Designing a minibinder against a Clostridiaceae adenylate cyclase 2

An arginine on one strand of adenylate cyclase 2 from Clostridiaceae meets a cluster of acidic residues on the starting design, a helical minibinder of 79 residues. All structures here are computed, and each change in binding is a structure prediction model's judgment of the interface rather than a measurement.

Target sequence: MKEIEVKVLNIDFDMVKKKLGKLGAKKIKQENQQNYFFSLKEENGYVRIRVIEDLINNRKKITLCIKKIFKLQNVRQNIEHEFEVSDFNECLLFLKELGFKDYKREDKYRESYILEDVLIEFDTWDKSVFPYPYIEIEAPNIEALERITGLLEIPKENITSKGLLEIKRDLGIL

Starting design: ETLLERFRRAAAGDFDDDDFDEALEFLVERYGDVEDEEDYEDFLFNFDLYFGDEAANAFRFLASLTVEELQELFRQARR

That arginine is target R76. Together with target K71, it forms salt bridges with the binder's acidic stretch of E35, E38, D39 and D42. Further along the binder's third helix, F45 and L49 rest against target F37 and nearby strand residues, while L44 touches target L165. The binder's second helix lies beside the target loop from K41 to N44. Substitutions always refer to the binder, and each step is made from, and compared with, the best design so far.

The first step, E35D/E41K/L49A, sharply decreases predicted affinity. The model cannot place this variant reliably, so only the old contacts offer clues. Binder E35 pairs with target K71, binder E41 hydrogen bonds to the backbone of target G163, and binder L49 covers target F37, F38 and S39. Alanine would leave much of that patch bare, though any of the three substitutions could contribute.

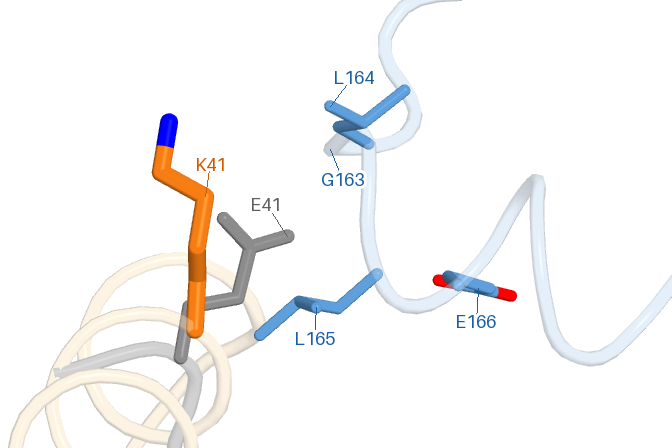
E41K beside target G163, L164, L165 and E166, with the old side chain in gray, the new one in orange and target residues in blue. The close-ups each come from a single predicted structure, whose polar contacts are dashed; the discussion ignores those that don't recur across predictions.

With E35Q/N46L, predicted affinity increases, and both substitutions are carried forward. Binder Q35 replaces the salt bridge to target K71 with a hydrogen bond. Binder L46 gives up the asparagine's hydrogen bonds and lies against target N44 and G45, while binder R30 gains contacts along the same loop. Leucine may cover this spot better, but its effect is not isolated.

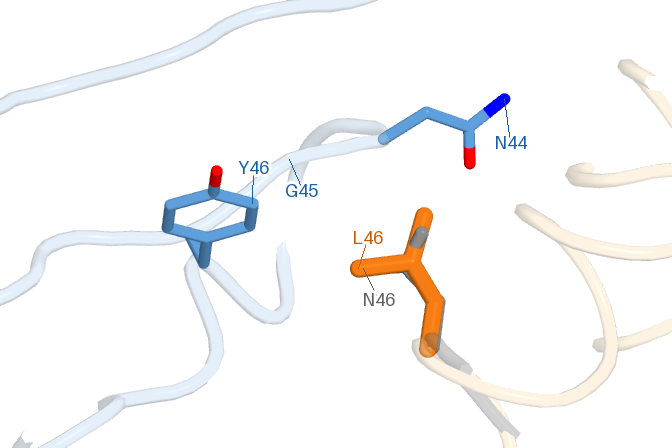
N46L with target N44, G45 and Y46.

D42E/L46V/A63I brings a large decrease in predicted affinity and leaves the binding mode uncertain. Binder D42 normally touches target I69 and pairs with R76, and binder A63 offers its backbone to target R169. A longer acid, a shorter side chain at 46 or added bulk at 63 could each disturb the fit.

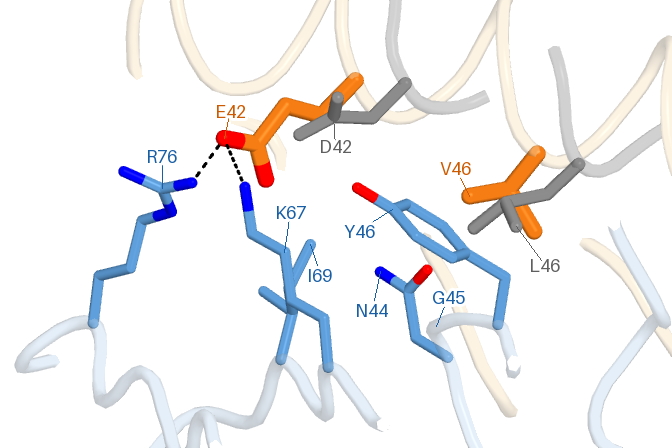
D42E and L46V near target N44, G45, Y46, K67, I69 and R76.

Next comes Y40M/L44V/Y50R, which increases predicted affinity and becomes the best design so far. Binder M40 only grazes target R169, where the tyrosine made fuller contact, and binder V44 stays against target L165. Binder R50 keeps the tyrosine's contact with target K41 and adds a hydrogen bond to its backbone, while binder E41 gains one to the backbone of target L164. These new bonds may account for the gain.

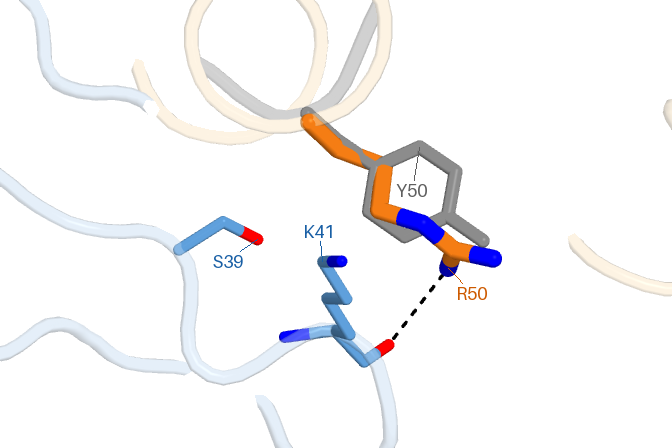
Y50R with target S39 and K41.

Predicted affinity decreases steeply with E37M/F45Y/L49K, and no dependable complex emerges. Methionine removes the salt bridge from binder E37 to target R169. The other substitutions bring a hydroxyl and a charge to where binder F45 and L49 meet target F37, and burying polar groups against an aromatic ring is usually costly.

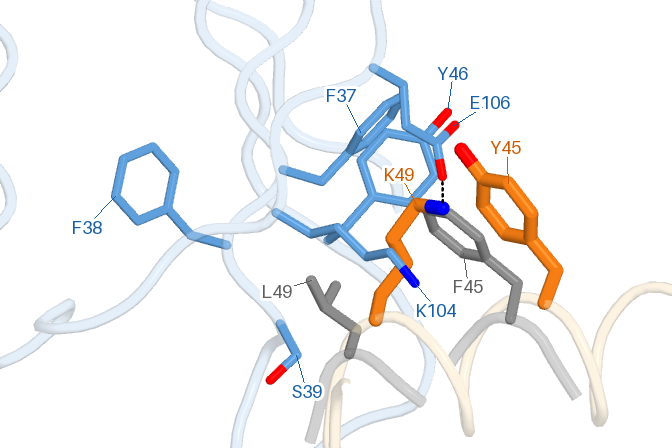
L49K and F45Y among target F37, F38, S39, Y46, K104 and E106.

R30N/E38S/V44L also decreases predicted affinity by a wide margin. Binder N30 contacts target N44 instead of bonding to the backbone of target E42 and E43, and binder S38 loses the salt bridge to target R76. Binder D33, Q35 and D39 lose their bonds to target K71 as well. Since binder L44 still touches target L165, the lost polar contacts seem the likelier cause.

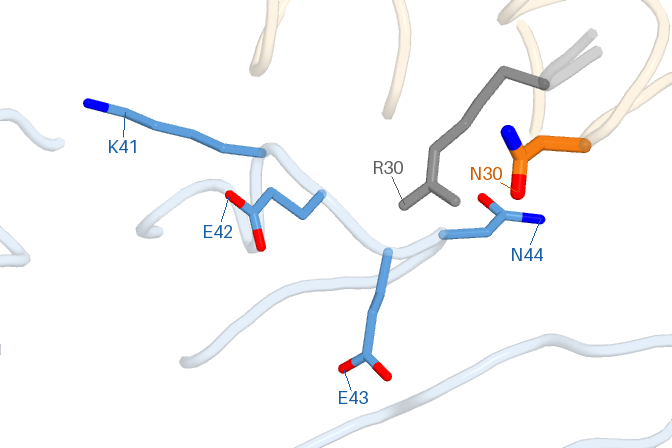
R30N along target K41, E42, E43 and N44.

After E22R/Q35D, predicted affinity is essentially unchanged, and the pair is not kept. Binder position 22 has no lasting target contact either way. Binder D35 turns the hydrogen bond with target K71 back into a salt bridge, to no evident benefit. This suggests that E35D was not the main problem in the first step.

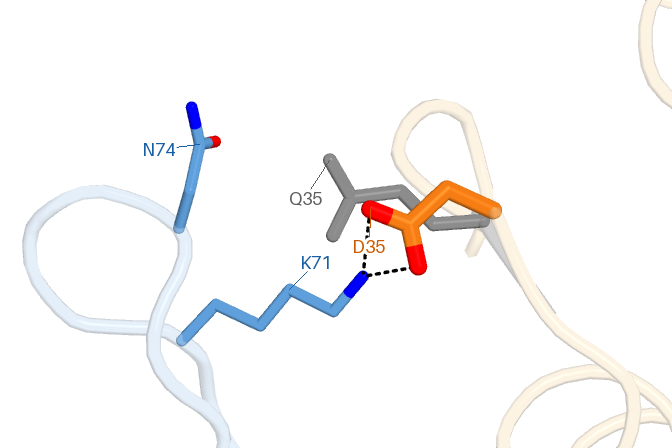
Q35D with target K71 and N74.

The pair E37L/L46V decreases predicted affinity. Leucine at binder 37 removes a possible repulsion from target E166, but also the salt bridge to target R169. Binder V46 reaches only target G45, whereas leucine now spans N44, G45 and Y46. Either loss could matter, as could the missing bond from binder E41 to target L164.

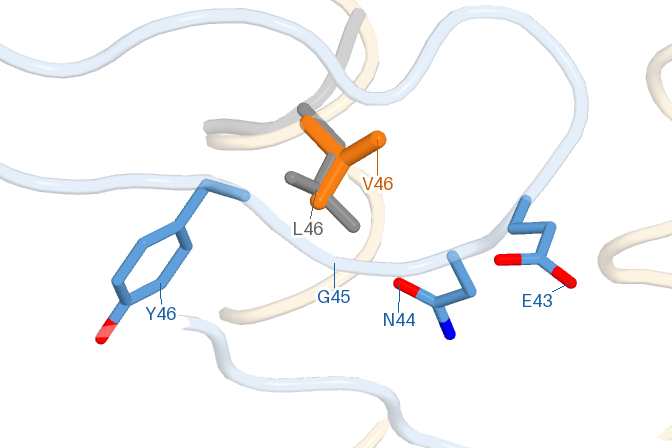
L46V beside target E43, N44, G45 and Y46.

A large decrease in predicted affinity follows E38H/F59V/A63D. Binder H38 makes only faint contact with target R76, where glutamate formed a salt bridge. Binder D63 loses the backbone bond to target R169 and sets a charge against the nonpolar target L165 and L174. Binder position 59 has no consistent target contact, so any effect there is probably on the binder's own fold.

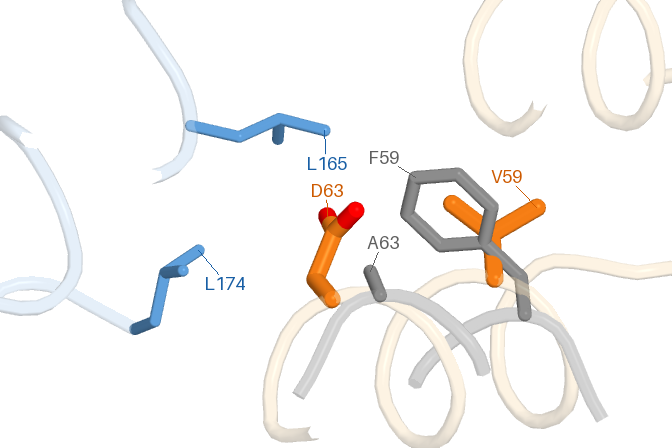
A63D and F59V, shown with target L165 and L174.

For Q35N/L46I/A63Y, predicted affinity again decreases markedly. The shorter binder N35 no longer bonds to target K71, and binder I46 keeps target N44 and G45 but misses Y46. Binder Y63 trades the backbone bond to target R169 for contact with target L165, R169 and L174 and a hydrogen bond to the backbone of I173. Those extra contacts do not rescue the variant.

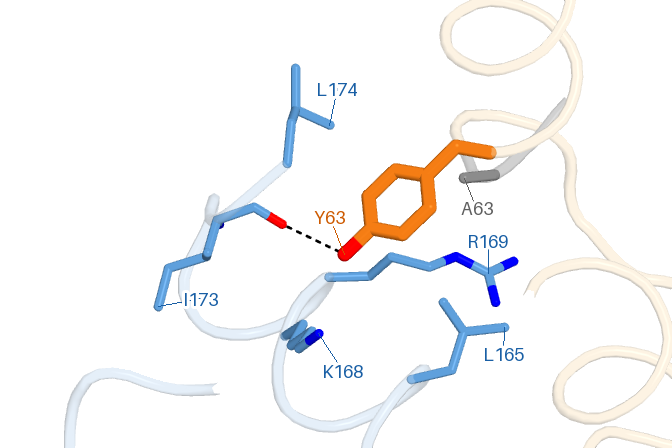
A63Y among target L165, K168, R169, I173 and L174.

D33V/E38L/R50N greatly decreases predicted affinity, and the model settles on no trustworthy arrangement. In the parent, binder D33 lies against target K71, binder E38 pairs with target R76, and binder R50 bonds to the backbone of target K41. Removing two acids beside basic target residues plausibly hurts, and asparagine may be too short to replace the arginine.

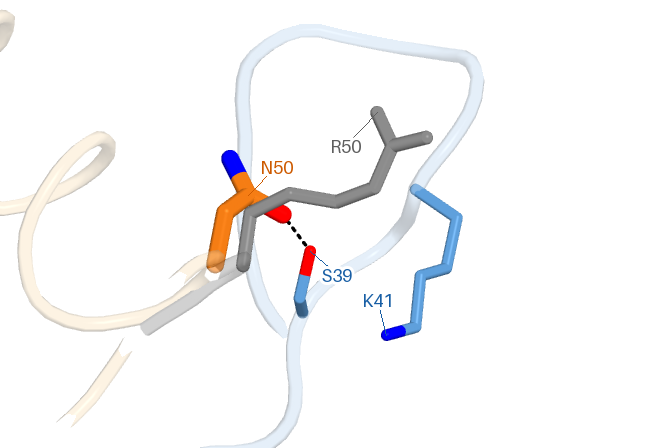
R50N with target S39 and K41.

With E37D/D39N/L46N, the decrease in predicted affinity is large. Binder D37 remains near the like charge of target E166 but loses the salt bridge to R169. Binder N39 hydrogen bonds to target R76 instead of pairing with K71, which also loses its bonds to binder D33 and Q35. Binder N46 only brushes the residues that leucine covered. Even substitutions that look conservative can together loosen several parts of the modelled interface.

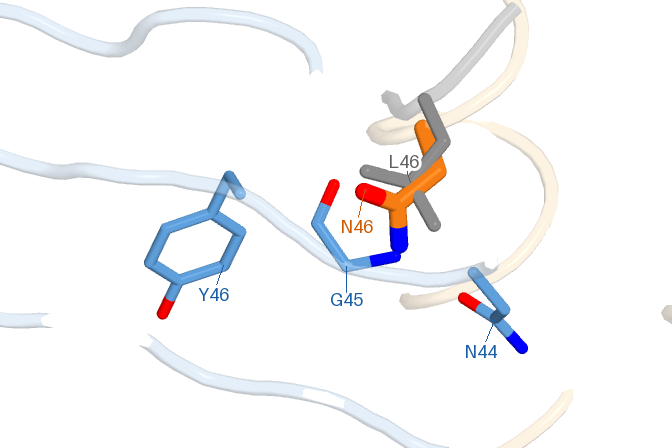
L46N with target N44, G45 and Y46.

Y31A/T66S/R79Q increases predicted affinity, and all three are carried forward. Binder A31 gives up the tyrosine's contact with target N44, and binder positions 66 and 79 have no steady target contact before or after. The contacts do not explain this gain.

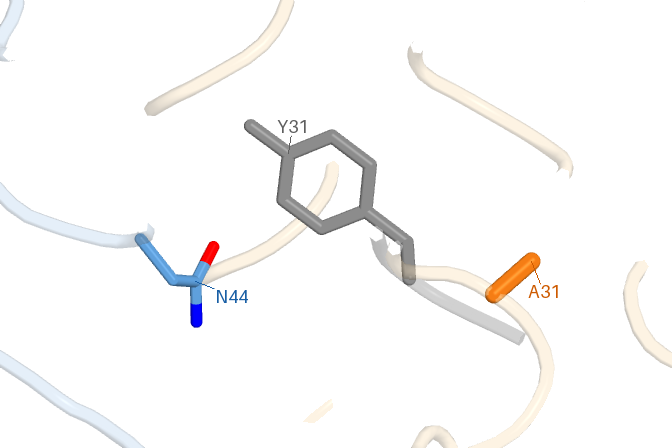
Y31A beside target N44.

Predicted affinity decreases strongly on making V44R/A63L/L65Q. Binder R44 loses the contact with target L165 and brings a positive charge near target R169, whose salt bridge with binder E37 disappears. Binder D33 also loses its backbone bond to target K71. Binder L63 keeps alanine's contacts and binder 65 stays marginal, so the arginine is the likeliest cause.

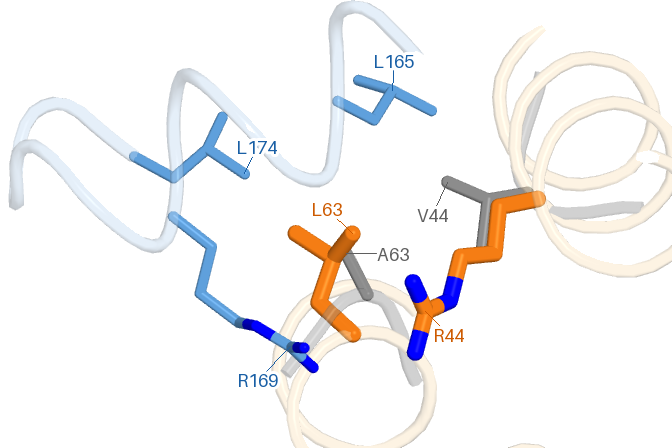
A63L and V44R near target L165, R169 and L174.

R30L/E37A/L49K produces a steep decrease in predicted affinity, with no reliable placement on the target. Leucine lacks the side chain donors with which binder R30 can bond to the backbone of target K41, and alanine at binder 37 cannot pair with target R169. Lysine at binder 49 would again put a charge on the patch around target F37.

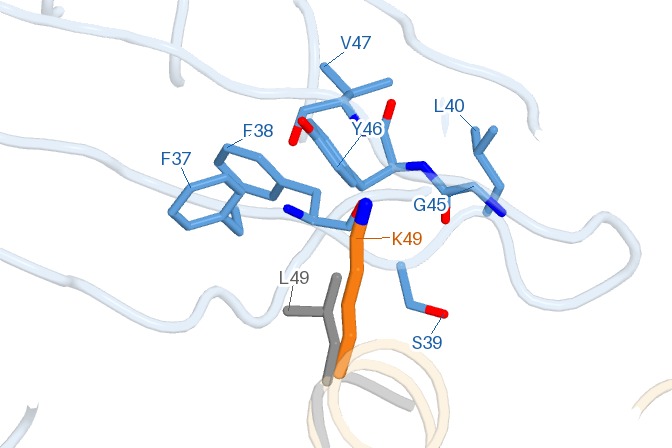
L49K, overlaid on the earlier design's pose, with target F37, F38, S39, L40, G45, Y46 and V47.

The best design overall combines E35Q/N46L, Y40M/L44V/Y50R and Y31A/T66S/R79Q. Its predicted affinity is far higher than that of the start, and its interface is modelled with confidence.

Final design: ETLLERFRRAAAGDFDDDDFDEALEFLVERAGDVQDEEDMEDFVFLFDLRFGDEAANAFRFLASLSVEELQELFRQARQ

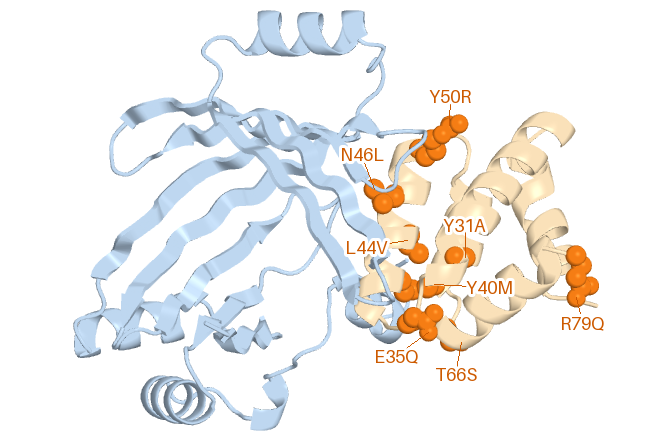
The final complex, with the target in pale blue, the binder in pale orange and side chains that differ from the start as orange spheres.

Because every step changes several residues, preferences at single positions remain inferences. The predictions favor a nonpolar center, with binder F45 and L49 against target F37, leucine at binder 46 across target N44 to Y46, and a compact hydrophobic residue such as valine at binder 44 against target L165. Around it they favor acids: binder E38, D39 and D42 toward target R76 and K71, binder E37 toward target R169, and binder D48, never varied, toward target K104. Backbone hydrogen bonds complete the interface, from binder R30 to target K41, binder E41 to target L164 and L165, binder D33 to target K71, and binder A63 to target R169. Arginine suits binder 50, and binder 35 accepts glutamine or aspartate.

The predictions argue against shrinking or charging binder 49, replacing the glutamates at binder 37 and 38, and putting a positive charge at binder 44. No variant that enlarges binder A63 or replaces binder L46 improves on its parent, so alanine and leucine are the favored choices there.